Q: The target is a minor capsid protein from Pediococcus, possibly a single domain of it.

Target sequence: MGYMVKANFGKLKGEFSPFSISKAKFVALNQMKSDMEHLVPKRSESDRTNLRGSVVILPDNSGITYNTAYASAQFYGVITDKHGGKHPVKHYTQWPGDFPGKRWDLRGKELYGANWVKAFKKGLI

Starting minibinder: SLREEFEEEKREYIKAIVEATRPFEGPPPPGTVQIFAAPLFRKAGEERLEEVLEELEEEEEEE

In silico complex, binder last:
Amino acid sequence: MGYMVKANFGKLKGEFSPFSISKAKFVALNQMKSDMEHLVPKRSESDRTNLRGSVVILPDNSGITYNTAYASAQFYGVITDKHGGKHPVKHYTQWPGDFPGKRWDLRGKELYGANWVKAFKKGLI
Amino acid sequence: SLREEFEEEKREYIKAIVEATRPFEGPPPPGTVQIFAAPLFRKAGEERLEEVLEELEEEEEEE
């Protein structure tokens, strides 16, 4: 009986192998990137150095980065001036079908978090 | 019991998930936003482990 139970756990060994977990992470991160896009601020339709386009999946598949001169200000909704003074972002340009604003990670998690969990599970072998 | 045996095996798979989801070390470059997914991966992995146990228990009941 113990031998048969260990044979039944073979699925776990394959499904939670380093390769399978790496694939699952990548699948989930790509879903996150896609789902958050319409929540990320955009200055204009022709923005060439846009915040949305700066998205990169981290090399270890641990997360996602956005890297522009203004990414942090847009994300937290706070502009820090040259004297250290903090000022709220007062306006995010709105676009049809989009919901740009601060903290697109938290808003995305609220809207799509269950789907991200599903994406991870789907990515496991 | 199957659950007792599963709990003994579970530690190895939780360890694998934790090691594969370790947070990125070091501060981000200035102006960079980093969104870490380790809590998501841990939640999803733990849910899947429980689902696998339920599938195994169902298979034993059918036999």
């Amino acid at each position: 009986m113990g031998y048969m139970v260990k044979a039944n756990f073979g699925k776990l060994k394959g499904e939670f192998s380093p390769f399978s977990i790496s694939k699952a992470k990548f699948v989930a991160l790509n879903q996150m990137k896609s789902d958050m896009e319409h929540l990320v601020p955009k200055r204009s339709e022709s923005d060439r150095t846009n915040l949305r386009g700066s998205v990169v999946i981290l090399p270890d598949n641990s997360g996602i980065t956005y890297n522009t001169a203004y990414a942090s200000a847009q994300f937290y909704g706070v502009i820090t001036d040259k004297h250290g003074g903090k000022h709220p972002v007062k306006h995010y340009t709105q676009w049809p079908g989009d919901f740009p604003g601060k903290r697109w990670d938290l808003r995305g998690k609220e809207l799509y978090g269950a789907n991200w969990v599903k994406a991870f599970k789907k990515g496991l072998i | 019991s199957l659950r007792e045996e599963f709990e003994e095996e579970k530690r190895e798979y939780i360890k694998a998930i934790v090691e594969a989801t370790r947070p990125f070390e070091g501060p981000p470059p200035p102006g960079t936003v980093q969104i870490f997914a380790a809590p998501l991966f841990r939640k999803a992995g733990e849910e899947r482990l429980e689902e696998v146990l339920e599938e195994l228990e169902e298979e034993e009941e059918e036999e």

A: The structures and binding outcomes here are all computational estimates, and none has been measured.

Q: Does R22K give the target a stronger partner than the starting design?

A: No, the prediction is an equivalent one. The binder's R22 sits in a loop and only grazes target S62, and lysine finds no lasting contact. Exchanging positive side chains at the fringe seems to matter little, so the starting sequence remains the working design.

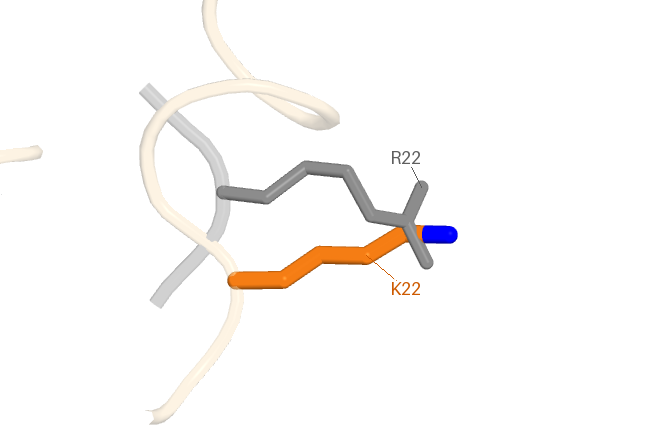
R22K, with no target residue near enough to draw; close-ups show the old side chain in gray, the new in orange and target residues in blue. These views use one predicted model apiece and draw its polar contacts as dashes; some don't hold up in repeat predictions, and the text doesn't count them.

Q: Does F6E with L40F improve, impair or maintain binding?

A: It likely impairs it, and both are dropped. In the binder's first helix, F6 rests against target F9 and L12, contacts that glutamate gives up. In the second helix, L40 lies on target W116 and V117, while phenylalanine trades V117 for K109. Either loss of nonpolar contact could be responsible.

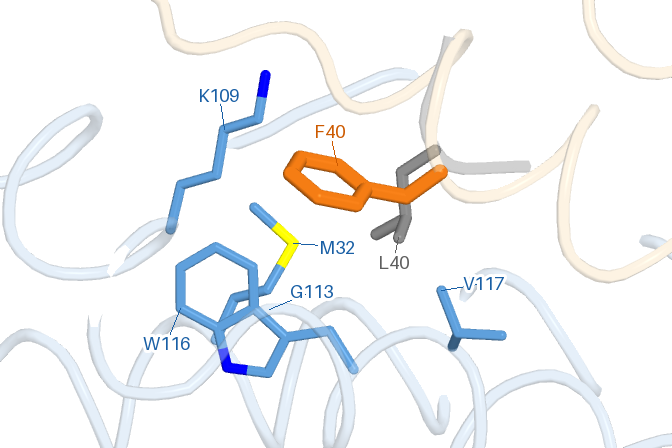
L40F among target residues M32, K109, G113, W116 and V117.

Q: What does A44M do to the interaction?

A: It is predicted to loosen it, so alanine stays. A44, in the second helix, fits against target V117 and F120. Methionine also reaches target W116, but the binder's L40 loses V117. The longer side chain probably crowds a spot that suits a small one.

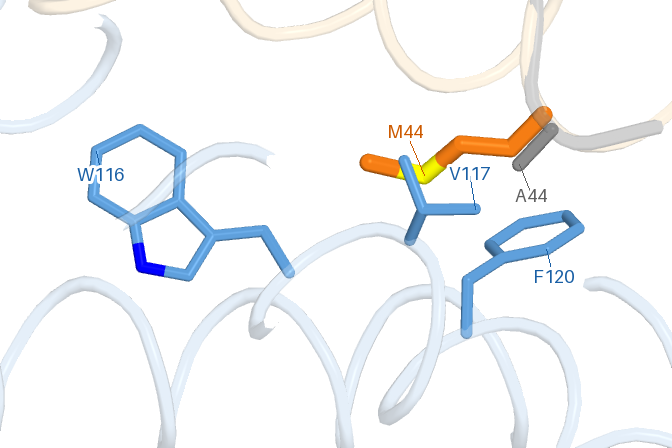
A44M beside target W116, V117 and F120.

Q: How does the E47Q mutant bind compared with the working design?

A: Just as well, in the model. The second helix's salt bridge from E47 to target K121 becomes a hydrogen bond, with glutamine lying against the lysine. A neutral polar partner seems sufficient, perhaps because the binder's E51 also pairs with K121. The working design keeps E47.

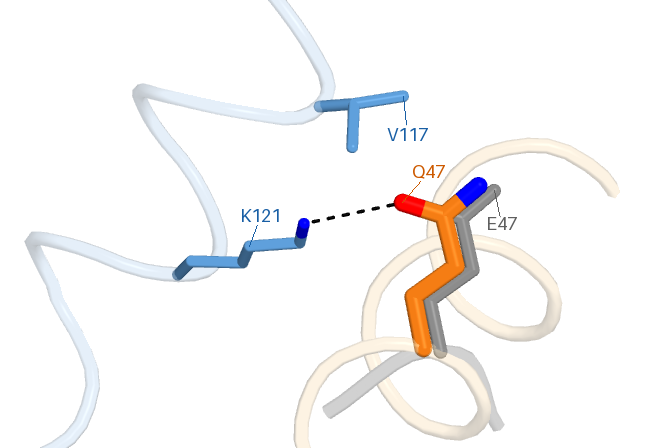
E47Q with target V117 and K121.

Q: Does the E5V mutant bind less well than the working design?

A: No, it is expected to bind equally well. E5, early in the first helix, only brushes target V5 and F9. Valine settles against target M1 and F9, but the added contact brings no evident gain and is not kept.

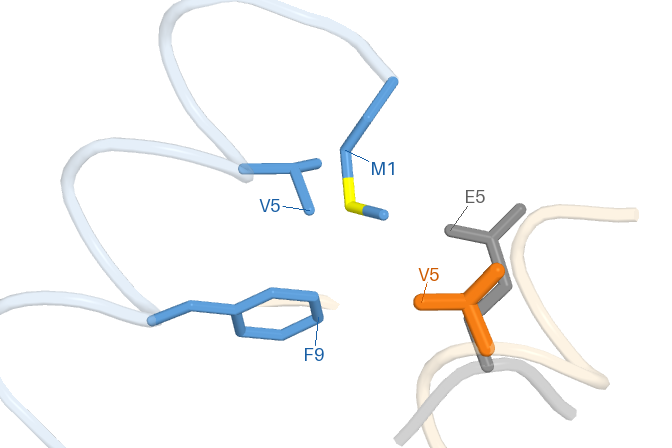
E5V near target M1, V5 and F9.

Q: How would you rate E5L?

A: Neutral for predicted binding, and it is also set aside. Leucine rests on target F9, which glutamate hardly reaches. Since neither valine nor leucine helps, this edge position appears to contribute little.

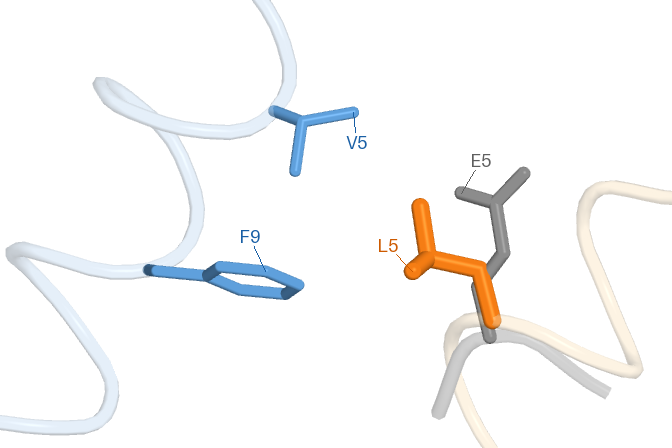
E5L near target V5 and F9.

Q: Does V33D with L40V make a stronger partner?

A: No, a far weaker one by prediction, and neither is retained. V33, in the binder's strand, forms a backbone hydrogen bond with target Y66 and nestles against A71, S72 and F75. Aspartate loses that bond and the S72 contact, and the binder's T32 no longer leans on target N67. Valine at 40 still meets target W116 and V117. I suspect a charge on a largely nonpolar patch upsets the strand pairing, though L40V may share the blame.

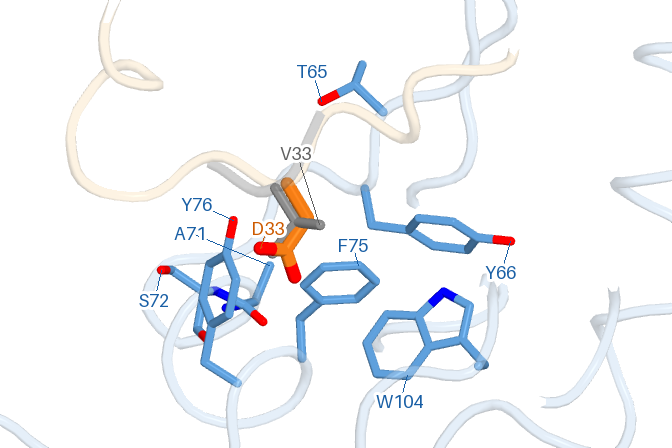
V33D with nearby target residues including Y66, A71, S72 and F75.

Q: What is your estimate for F6Y?

A: It likely maintains binding. Tyrosine keeps phenylalanine's contact with target F9, though not with L12. Retaining an aromatic ring may be enough here, and the working design stays with F6.

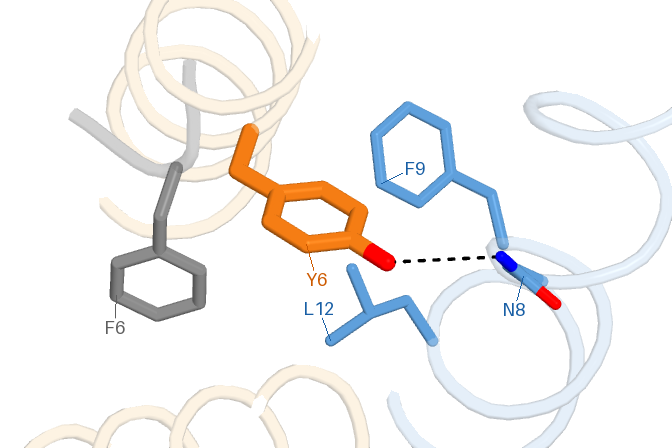
F6Y beside target N8, F9 and L12.

Q: What do A20F, F36Y, F41L and L49Q together do to the interaction?

A: They loosen it greatly in the prediction, and all are discarded. Beforehand, A20 in the first helix meets target I21 and K25, and F36 in the strand meets target L58. In the second helix, F41 lies against target K25, L29 and F120, and L49 against target F16. The mutant cannot be placed reliably on the target, so there are no new contacts to interpret. Crowding at 20, a smaller side chain at 41 or added polarity at 36 and 49 could each contribute.

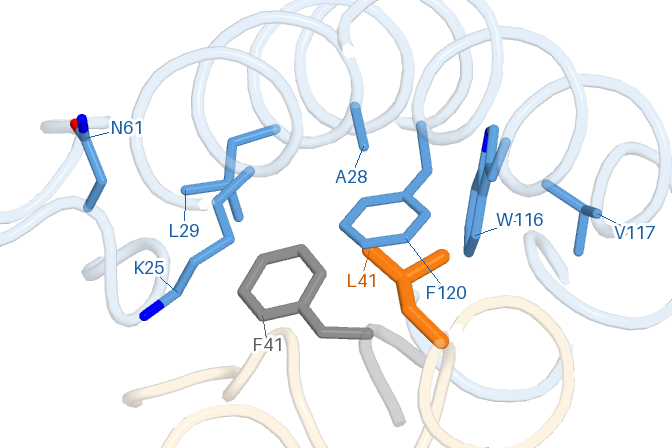
F41L with surrounding target residues including K25, L29 and F120.

Q: How does a mutant carrying E9K and E63Q compare?

A: It is predicted to bind more tightly and becomes the working design. In the first helix, lysine rests on target F9, as glutamate does. At the binder's tail, glutamine skims target M4, where glutamate has no stable contact. These small differences do not explain the gain, and neither substitution can be credited alone.

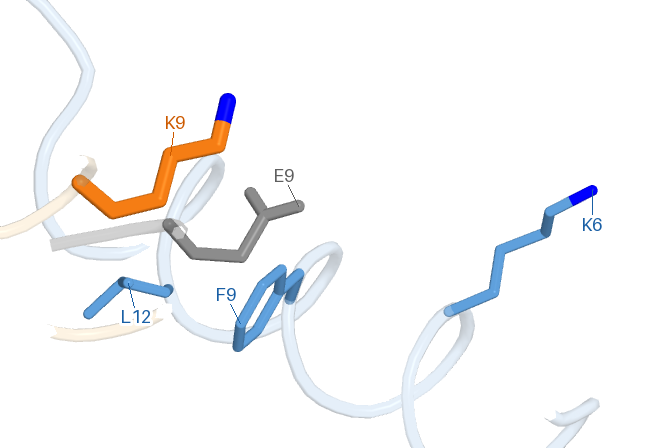
E9K with target K6, F9 and L12.

Q: Does Y13F with R48H bind less well than that design?

A: Yes, less well in the model, so both are left behind. In the first helix, phenylalanine keeps tyrosine's contacts with target L12 and F16 and adds K13. In the second, histidine still touches target F16 and L124, but arginine's salt bridge to target E15 becomes a hydrogen bond. The binder's E55 also loses its salt bridge to target K11. Weaker charge pairing is a plausible cause, though losing the tyrosine hydroxyl may matter too.

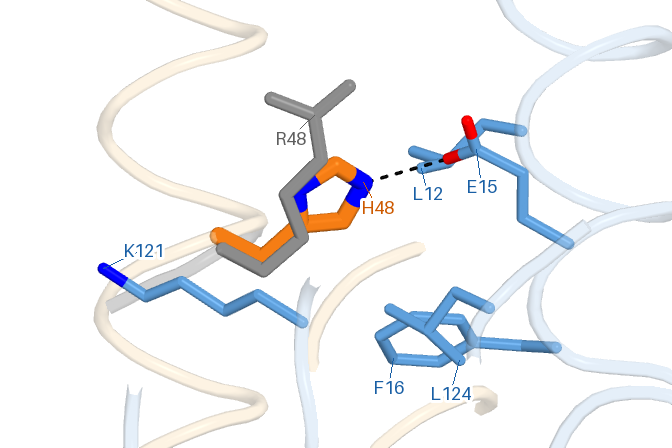
R48H with target residues including E15, F16 and L124.

Q: How do you rate E5Y, I17G, T21W and Q63Y together?

A: Most likely very harmful to binding, and none carries forward. I17, in the first helix, covers target F16 and I21, whereas glycine keeps only the backbone hydrogen bond to target K25. The new rings add little: Y5 meets target F9 as glutamate does, W21 exchanges a glancing contact with target K25 for one with S62, and Y63 finds no partner. Glycine is the likeliest culprit, as it removes nonpolar contact and tends to destabilize helices, but it is not tested alone.

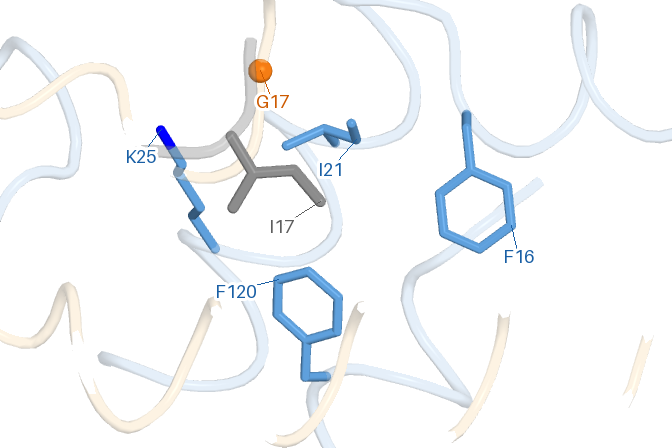
I17G with target F16, I21, K25 and F120.

Q: Does L40N give the target a stronger partner?

A: No, a weaker one is predicted, so leucine stays. L40 sits against target M32, W116 and V117, while asparagine only grazes K109. The binder's G31 also loses its backbone bond to target S72, and its F36 leaves target L58 and S62. This single substitution suggests that the patch needs a nonpolar side chain, which may also steady the nearby strand.

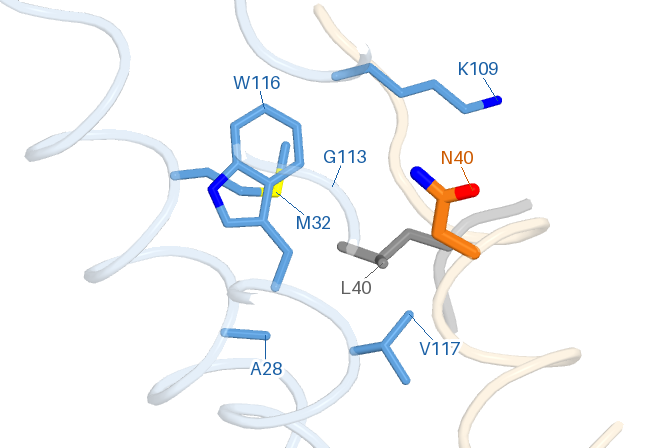
L40N among target residues including M32, K109, W116 and V117.

Q: Does T32Y improve, impair or maintain binding?

A: It likely maintains it and is not adopted. In the loop before the binder's strand, tyrosine still leans on target N67 but lacks threonine's hydrogen bond to it. Elsewhere, the binder's Y13 gains a bond to the backbone of target K13, and its F36 loses target L58. The bond to N67 looks dispensable.

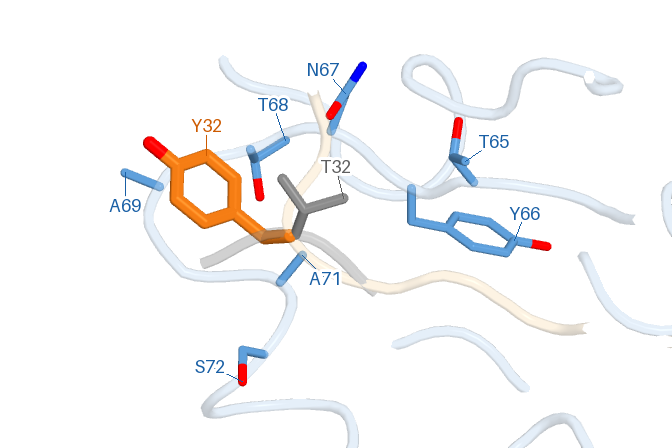
T32Y beside the target stretch from T65 to S72, including N67.

Q: What does V52L do to the interaction?

A: It is predicted to tighten it, and L52 joins the working design. Valine, in the second helix, reaches only target L12, while leucine spans K11, L12 and E15. The binder's F6 and E60 also gain target A7, although its F36 loses target L58 and its A37 loses a backbone bond to target S62. The extra carbon probably fills space along the target helix, where even charged side chains offer nonpolar stems.

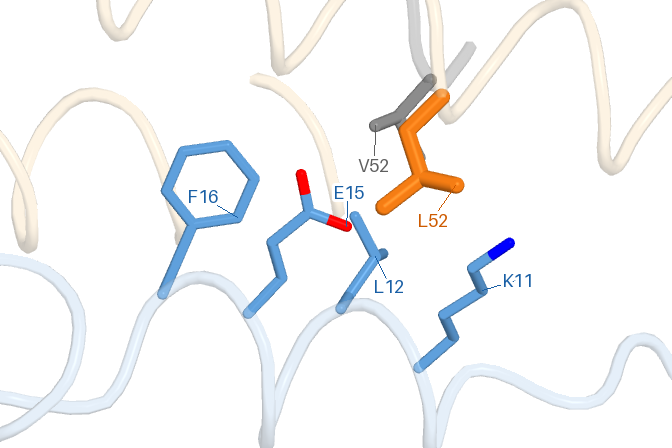
V52L against target K11, L12, E15 and F16.

Q: How does the L56I mutant compare with the working design?

A: Its modelled binding is about the same, so L56 remains. One helical turn beyond 52, isoleucine keeps leucine's contact with target L12 and adds F9, and the binder's E59 gains a salt bridge to target K11. Either branched side chain seems to serve.

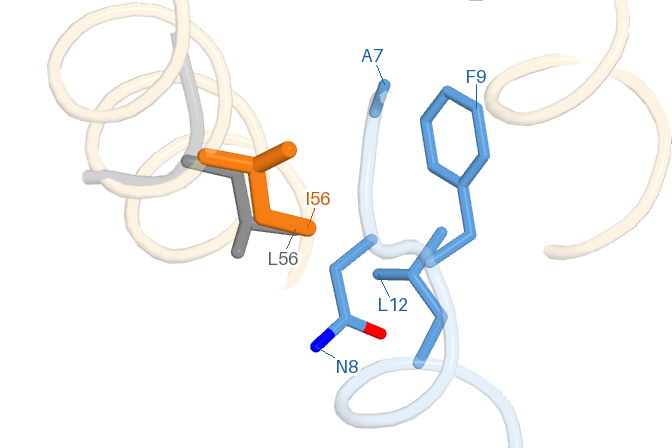
L56I with target A7, N8, F9 and L12.

Q: Does a mutant with L2V, E5D, G26V and T32G bind less well?

A: No, it is predicted to bind better, and all four are kept. Where L2 and E5 have no lasting contacts, valine brushes target Y3 and V5, and aspartate rests on target V5. Loop position 26 stays out of contact. Glycine at 32 trades threonine's contact with target N67 for light touches along Y66 to T68, A71 and S72.

Nearby, the binder's F24 gains a backbone hydrogen bond to target D60 and its P29 meets target N67, while its V33 loses target A71 and S72. Glycine may let the loop settle differently, but the substitutions cannot be separated.

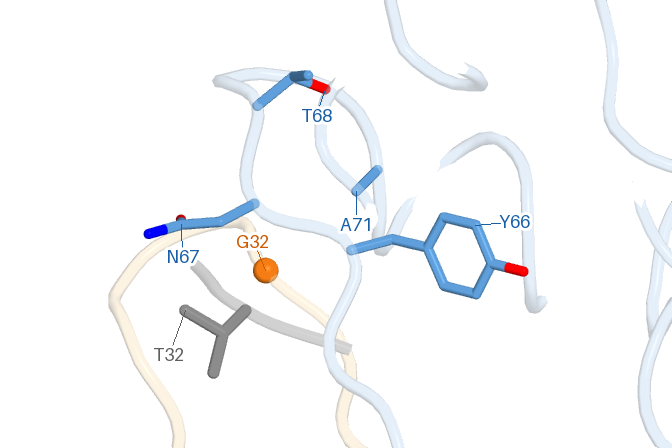
T32G with target Y66, N67, T68 and A71.

Q: Which design is best overall?

A: That mutant, which carries L2V, E5D, E9K, G26V, T32G, V52L and E63Q. It is predicted to bind far better than the starting design, with a confidently modelled interface.

Final sequence: SVREDFEEKKREYIKAIVEATRPFEVPPPPGGVQIFAAPLFRKAGEERLEELLEELEEEEEEQ

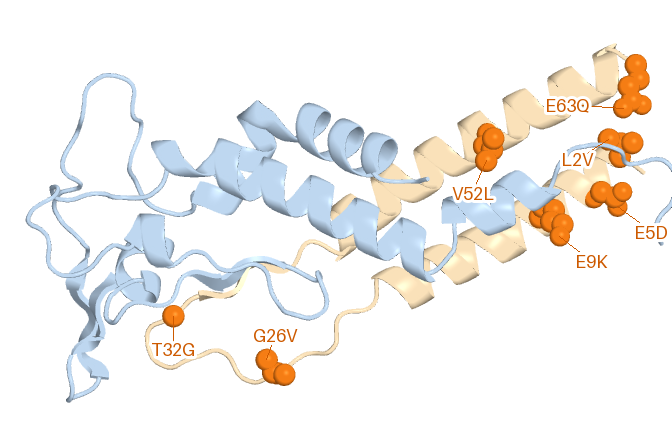
The final complex, with the target pale blue, the binder pale orange and side chains that differ from the start as orange spheres.

Q: What does this target want from a binder?

A: The predictions favor a strand paired with the target's I64 to Y66, with nonpolar V33 and I35 against target F75, and two helices offering nonpolar faces. In the first helix, that means aromatics at 6 and 13 and isoleucine at 17, covering target F9, L12 and F16. In the second, it means leucine at 40, small alanine at 44 and F41 against the target patch around W116, V117 and F120. Leucine at 52 has the clearest support as an improvement.

Around these, the models favor arginine at 48 for target E15, and an acidic or neutral polar residue at 47 for target K121. Positions 5, 22, 32 and 56 tolerate some variation. The predictions argue against asparagine at 40 and bulk at 44. Negative charge at 6 or 33 and glycine at 17 also look best avoided, though that evidence comes only from combined substitutions.